The target is an OmpR/PhoB-type domain-containing protein from Actinomycetes.

Target sequence: MRTMLVTLSLEAGRAVSCAELADELWAGQEIGNISNALQAHATRVRKVLEAPGRSGTSLVCSVAGGYRLDVSPNCIDAHRFLRLASDGSAALAGDPGRALRVLEAALALWRGPALLDAGAGLRCRSAATLFEERRTTVWEMLVIARLILGDESRAVAELGQLVAQNPLSERFCELLMLALYRAGRQSDALQLFRVMQRRLDEELGVRPGGALQRRHSEILAQDPALARHDVLWRATRNPGRDGLLAVR

Starting minibinder: MTDEEFDRKMEEFRERLARLPRNSPNVKKAIDLLSSARYYFEDSPPEDPEQREKLERIFKKVEELIDEEES

Folding the sequences together gives this model.
């Protein structure tokens, strides 16, 4: 039931064939009567989606060869999340206050992995992987907005959790070092670099990347550039290609 | 490493990770490593002699995590 709802929601307003739904629900399994099994799932999805008092109307439409969810993509949490993330990205450089509000709204739609934890279907699992990647990027944009707005205290707290959850992320480490430095905690920022350096060596046998090493050197030198916002977007090799945070 | 080679490798790993349990510690660590690989790839110039070596070490660790989870 959840897998069918997620699959239809990813294609809101468009038909999904019975074959596509069956592959998503029962990949590699033999099902005696696919049509009847899909109809049972559709009935359960309709019951979940049905508003009290709406007679004769169904959001899950049976169409020739498949099913369709008849709602605006903007009403589906997954589509709303992607739209809010895109809006936040577009606003980040010019209107960081708006970007922060929009990015917070995007994260509020995220109720853990349950929305996209939809079982064995490859389409749903691939979508969930992409949404997890996008959620991480939304967090990056959110903490960048906090730093632009001068809220180092909140940025330090949030980045501390992000580094704990992503212990090999040089990007979150770099942003936390900057946040700590701006909060007057230079020695904590320098210690964080040493912790990450050790972690990269022990886990991967590699040195920190150029951007993290540059941030470390800038902090050691108390470089005035660290107060500017352009340090938040440095060192993209191909700005705008697939870079979520590329500034236009 | 070329942009096309990097993108192909990243997509290959994403597809393999999509087939694994999302809450696995190995899967979470592999996703973090792929994000680090993208960050480093975008940060280093194409002529950087360390770029391929670092990316290959990251990709090798991702491969090990996926293989461990699949076994």
């Amino acid at each position: 039931m959840r897998t069918m709802l997620v699959t239809l929601s990813l294609e809101a307003g468009r038909a999904v064939s019975c074959a596509e739904l069956a592959d998503e629900l029962w990949a590699g399994q033999e099902i005696g009567n696919i049509s009847n099994a899909l109809q049972a799932h559709a009935t359960r999805v309709r019951k979940v989606l049905e508003a009290p008092g709406r007679s004769g109307t169904s959001l899950v439409c049976s169409v020739a060869g498949g099913y369709r969810l008849d709602v605006s993509p903007n009403c589906i949490d997954a589509h709303r999340f992607l739209r809010l993330a895109s809006d936040g990205s577009a606003a980040l450089a010019g209107d960081p206050g708006r970007a922060l509000r929009v990015l917070e709204a995007a994260l509020a739609l995220w109720r853990g992995p349950a929305l996209l934890d939809a079982g064995a279907g490859l389409r749903c699992r691939s979508a969930a992987t992409l949404f997890e990647e996008r959620r991480t990027t939304v967090w990056e944009m959110l903490v960048i907005a906090r730093l632009i707005l001068g809220d180092e205290s909140r940025a330090v707290a949030e980045l501390g959790q992000l580094v704990a959850q992503n212990p090999l992320s040089e990007r979150f480490c770099e942003l936390l070092m900057l946040a700590l430095y701006r909060a007057g905690r230079q020695s904590d920022a320098l210690q964080l670099f040493r912790v990450m350096q050790r972690r990269l060596d022990e886990e991967l046998g590699v040195r920190p990347g150029g951007a993290l090493q540059r941030r470390h050197s800038e902090i050691l030198a108390q470089d005035p550039a660290l107060a500017r916002h352009d340090v938040l977007w440095r060192a993209t090799r191909n700005p705008g290609r697939d870079g979520l945070l590329a500034v236009r | 490493m070329t942009d096309e080679e990097f993108d192909r490798k990243m997509e290959e790993f994403r597809e393999r990770l999509a087939r694994l349990p999302r809450n696995s510690p190995n899967v979470k660590k592999a996703i973090d490593l792929l994000s680090s690989a993208r960050y480093y790839f975008e940060d280093s110039p194409p002529e950087d002699p360390e770029q391929r070596e670092k990316l290959e070490r990251i990709f090798k660790k991702v491969e090990e995590l996926i293989d461990e989870e699949e076994s």

All structures and binding outcomes here come from computational prediction rather than measurement.

## Variant 1: three polar residues

What happens when the binder takes D7→R, S36→I and D43→L together? D7, in helix 1, forms a salt bridge with the target's R241. In helix 2, S36 and D43 hydrogen-bond to the target backbone at L168 and A211, respectively.

Result: The variant is predicted to bind more weakly and is dropped. R7 finds no steady partner, I36 rests against the target's L168 and S169, and L43 only grazes A211 and A235. Losing three polar interactions probably hurts, though their shares cannot be separated.

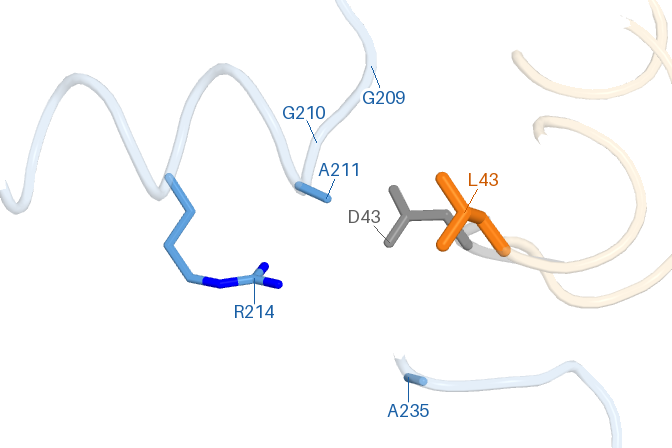
D43→L, with the old side chain in gray, the new one in orange and target residues, including A211 and A235, in blue. In every panel, a dashed line is a polar contact in that particular model; the text counts only contacts that most of the models share.

## Variant 2: position 43

How does D43→M fare alone? The binder's aspartate both touches the target's A211 and hydrogen-bonds to its backbone.

Result: It scores below the parent sequence, still the starting design. M43 leans on the target's R234 instead. Like leucine, methionine cannot replace the carboxylate's hydrogen bond, the likely cost.

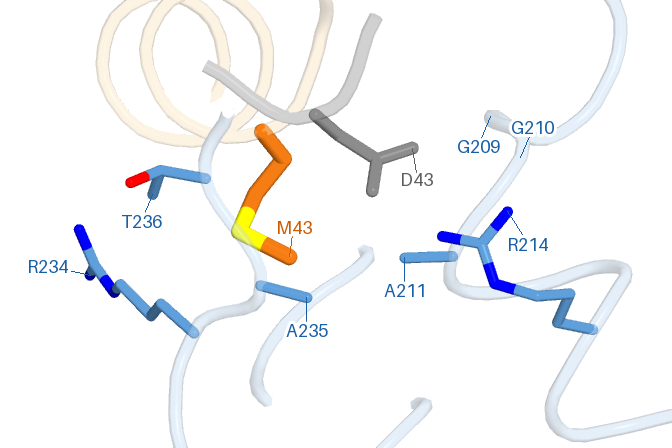
D43→M beside the target's A211, R214 and R234.

## Variant 3: a loop and two helices

What do R22→L, S36→N and I58→F do? The binder's loop residue R22 touches the target's A128, hydrogen-bonds to the L116 backbone and pairs with E132. S36 bonds to the target's L168 backbone, while I58, in helix 3, just reaches L204.

Result: Predicted binding is tighter, and this becomes the parent sequence. L22 keeps only the A128 contact, N36 bonds to the backbone of both L168 and E170, and F58 settles against L204. The extra hydrogen bond and fuller hydrophobic contact may outweigh the arginine's lost interactions, but no mutation is tested alone.

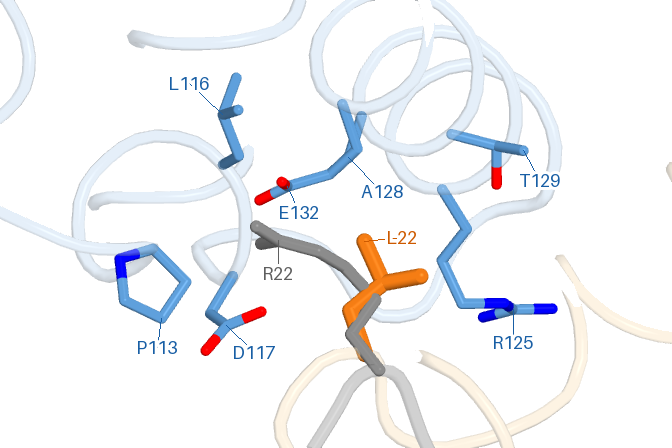
R22→L with the target's L116, A128 and E132.

## Variant 4: positions 14 and 39

What follows from R14→N with Y39→L? R14, in binder helix 1, forms a salt bridge with the target's E133. Y39, in helix 2, lies against the target's R171 and R234 and hydrogen-bonds to E174.

Result: The pair is predicted to be strongly deleterious and is discarded. The binder cannot be placed reliably, so there are no new contacts to interpret. Losing the charge, the tyrosine or both could be responsible.

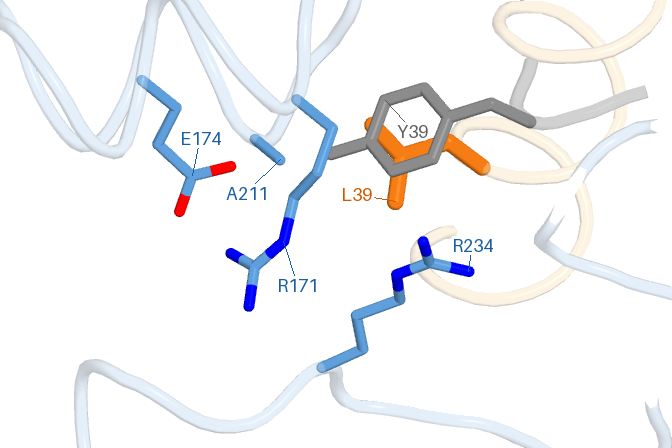
Y39→L with the target's R171, E174, A211 and R234.

## Variant 5: positions 31 and 54

How does the binder respond to I31→M and K54→Q? I31, in helix 2, touches the target's T129. K54, in helix 3, pairs with the target's E170, contacts V206 and hydrogen-bonds to the R207 backbone.

Result: This variant scores above the parent sequence and replaces it. M31 still meets T129, and Q54 keeps the lysine's contacts except the salt bridge. The binder's N36 gains a hydrogen bond to E170, which may compensate, though the contacts do not clearly explain the gain.

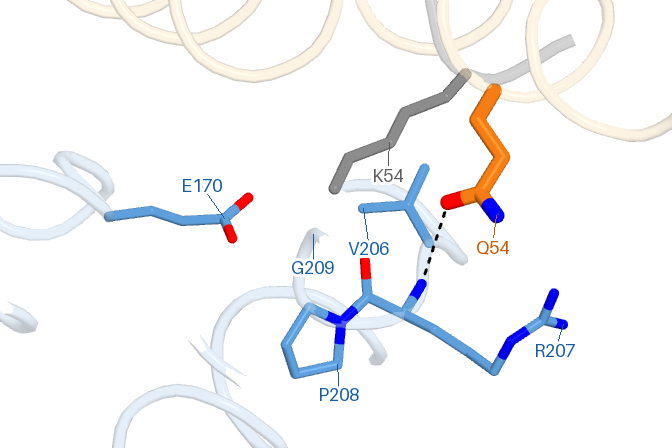
K54→Q near the target's E170, V206 and R207.

## Variant 6: positions 31 and 39

What about M31→I together with Y39→W? The binder's M31 touches the target's T129, while Y39 nestles among E170, R171 and A211 and bonds to E174.

Result: Predicted binding is much weaker, and neither mutation is kept. I31 makes no steady contact, and W39 touches the same neighbors without the E174 hydrogen bond. Since an earlier parent sequence tolerated isoleucine at 31, the bulky tryptophan is the likelier cause, though it is not isolated.

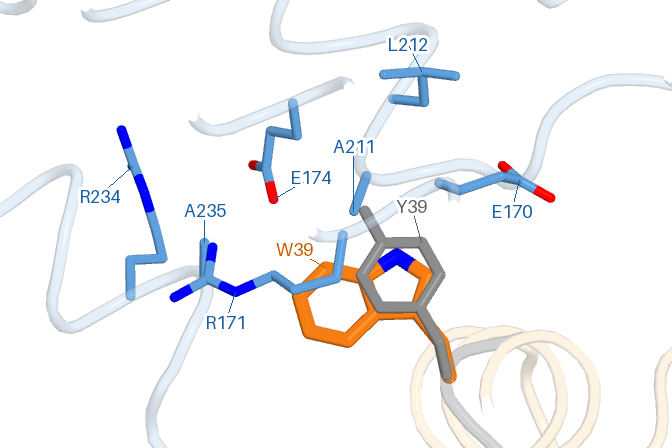
Y39→W among the target's E170, R171, E174 and A211.

## Variant 7: position 41

What does F41→A change? This phenylalanine in binder helix 2 rests against the target's R237.

Result: The mutation is predicted to be neutral, and the parent sequence stands. A41 hydrogen-bonds to R237 through its backbone, which needs no particular side chain, so the ring seems dispensable.

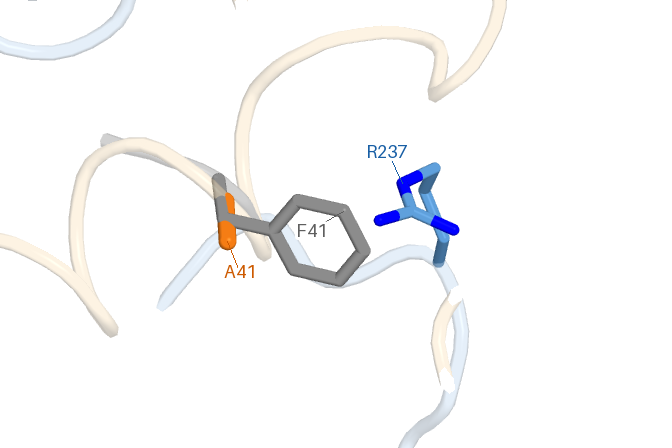
F41→A next to the target's R237.

## Variant 8: position 39

What is the effect of Y39→S alone? The binder's tyrosine lays its ring against the target's E170, R171 and A211 and hydrogen-bonds to E174.

Result: The variant is predicted to bind more weakly and is set aside. S39 bonds to the target's R234, but the tyrosine's contacts are gone. Serine has a hydroxyl too, yet apparently lacks the size to fill this site and reach E174.

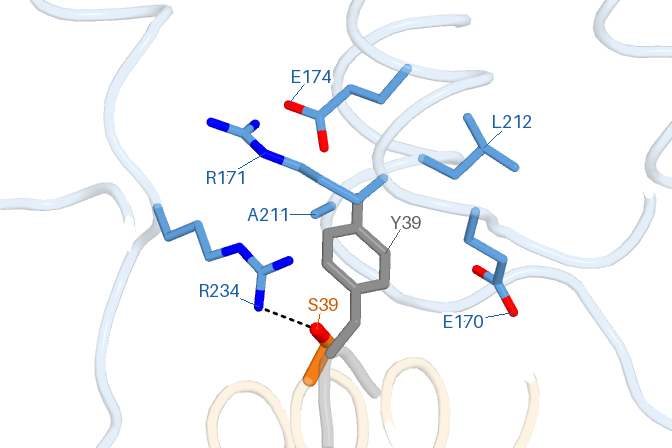
Y39→S with the target's E170, R171, E174 and R234.

## Variant 9: position 40

How does Y40→R affect the interface? Y40, in binder helix 2, lies against G209 in a target loop.

Result: This mutation is predicted to be beneficial and joins the parent sequence. R40 forms a salt bridge with the target's E170 and hydrogen-bonds to the R207 backbone. Its long, positive side chain probably suits both acceptors, and it restores the charge partner E170 lost with K54→Q.

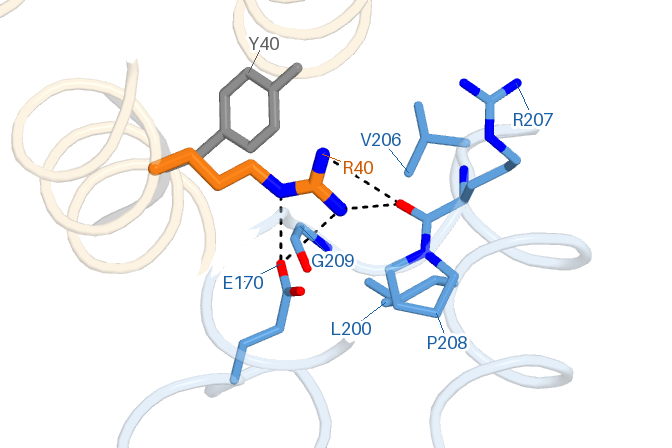
Y40→R with the target's E170, R207 and G209.

## Variant 10: two loops

What comes of L20→D and P45→L, both in binder loops? L20 hydrogen-bonds through its backbone to the target's R125, and P45 only brushes R237.

Result: The variant scores about level with the parent sequence and is not adopted. D20 makes only slight contact with R125, and L45 with R237. A nearby opposite charge evidently does not guarantee a salt bridge.

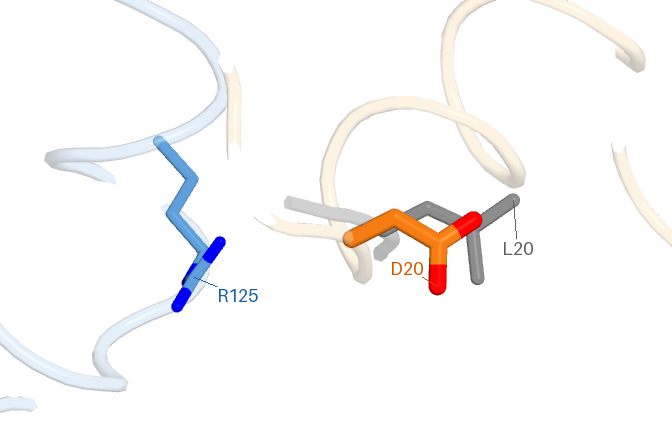
L20→D beside the target's R125.

## Variant 11: positions 44 and 45

How do S44→D and P45→I play out in the loop after binder helix 2? The backbone of S44 hydrogen-bonds to the target's R237, which P45 touches lightly.

Result: Together they are predicted to be deleterious, so the parent sequence stays. Neither new residue holds a steady contact, and the binder's F41 and E42 also lose contacts with R237. A change in loop shape may be loosening this whole patch.

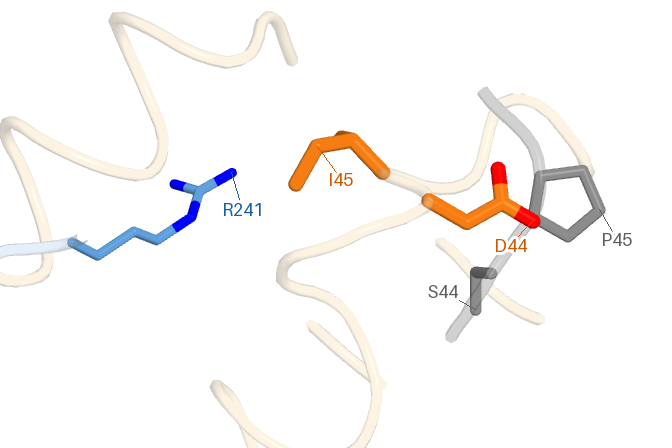
S44→D and P45→I near the target's R241, with the old binder laid onto the new pose.

## Variant 12: three shorter side chains

What happens with Y39→G, E42→A and E50→D? The binder's Y39 sits in its site by the target's R171 and E174. E42, in helix 2, contacts the target's T236, bonds to the R237 backbone and pairs with R241. E50, in helix 3, pairs with the target's R207.

Result: The combination scores below the parent sequence and is dropped. D50 preserves its salt bridge, but G39 and A42 barely reach the target. The two truncations are the probable cause, consistent with Y39→S.

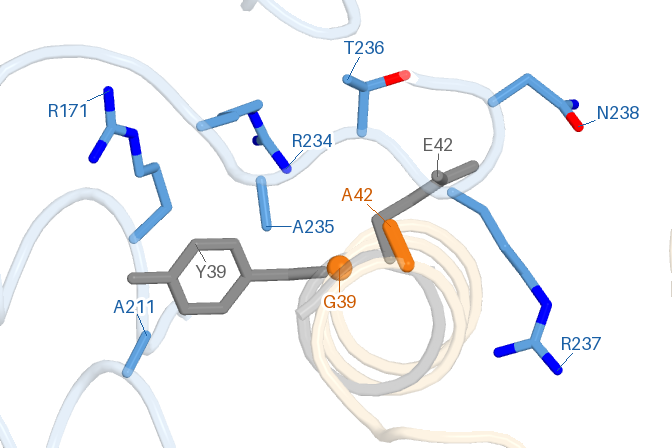
E42→A and Y39→G with the target's R171, R234, T236 and R237.

## Variant 13: position 18

What does a larger side chain, A18→Y, do in binder helix 1? The alanine touches the target's S126.

Result: Predicted binding is essentially unchanged, and alanine stays. Y18 contacts the target's S126 and T129, and its backbone bonds to R125. The site seems to have room for a ring without rewarding it.

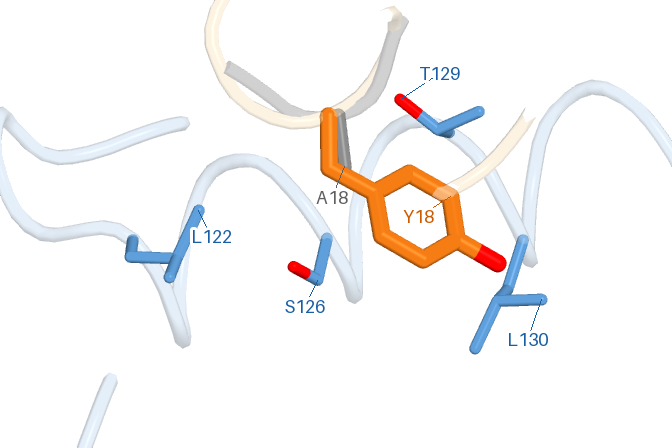
A18→Y beside the target's S126 and T129.

## Variant 14: positions 42, 46 and 57

How do E42→R, P46→W and R57→I fare? The binder's E42 engages the target's T236, R237 and R241, and loop residue P46 skims R237. R57, in helix 3, touches the target's V206 and hydrogen-bonds to the G205 backbone.

Result: The variant is predicted to bind more weakly and is not kept. R42 makes backbone hydrogen bonds with the target's T236 and N238 but sits close to the positive R214. W46 hardly touches R241, and I57 retains only the V206 contact. Charge repulsion and the lost polar interactions may both contribute.

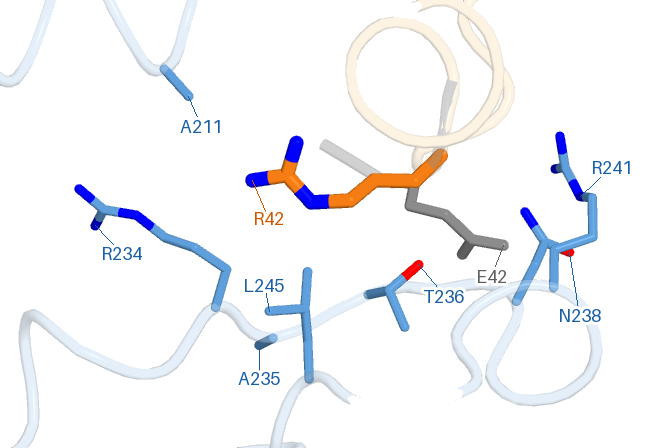
E42→R with the target's T236, N238 and R241.

## Variant 15: position 32

What is the effect of D32→Q? This aspartate in binder helix 2 rests against the target's N166.

Result: The variant is predicted to bind more tightly and is carried forward. Q32 keeps that contact and adds a hydrogen bond to the target's Q165 backbone, although the binder's N36 and S44 each lose one. Glutamine is longer and can donate hydrogen bonds, which probably explains the gain.

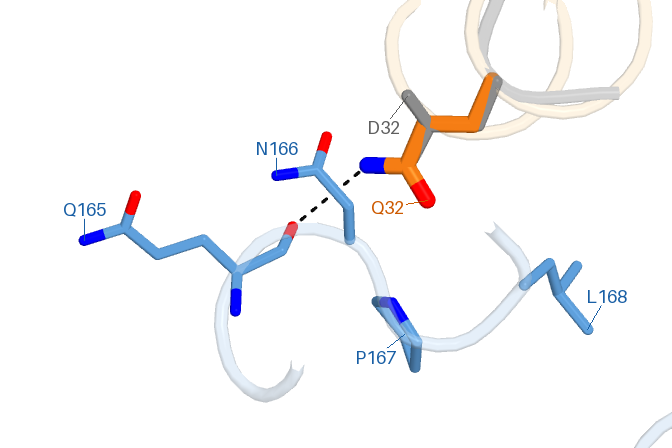
D32→Q with the target's Q165 and N166.

## The final design

The best design carries R22→L, I31→M, D32→Q, S36→N, Y40→R, K54→Q and I58→F. It has a confidently modelled interface and scores far above the starting design.

Final sequence: MTDEEFDRKMEEFRERLARLPLNSPNVKKAMQLLSNARYRFEDSPPEDPEQREQLERFFKKVEELIDEEES

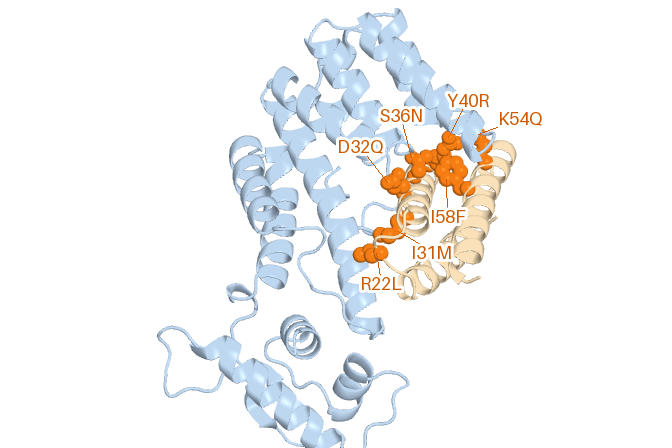
The final complex, with the target in pale blue, the binder in pale orange and side chains that differ from the start as orange spheres.

## What this target wants

The predictions favor an interface built on binder helix 2. Single mutations support tyrosine at 39, bonding to the target's E174; arginine at 40, pairing with E170; glutamine at 32, reaching the Q165 backbone; and aspartate at 43, beside A211 and R214.

With less certainty, because they change only in groups, the predictions favor asparagine at binder position 36, glutamine at 54, leucine and methionine at 22 and 31 against the target's A128 and T129, and phenylalanine at 58 against L204. The binder's D3, D7, R14, K29 and E50 supply further modelled salt bridges, while positions 18 and 41 appear tolerant.

The changes to avoid, by these predictions, are replacing the binder's Y39 or making position 43 hydrophobic, and probably also disturbing the loop at S44 or putting a positive charge at 42, where the target is rich in arginine.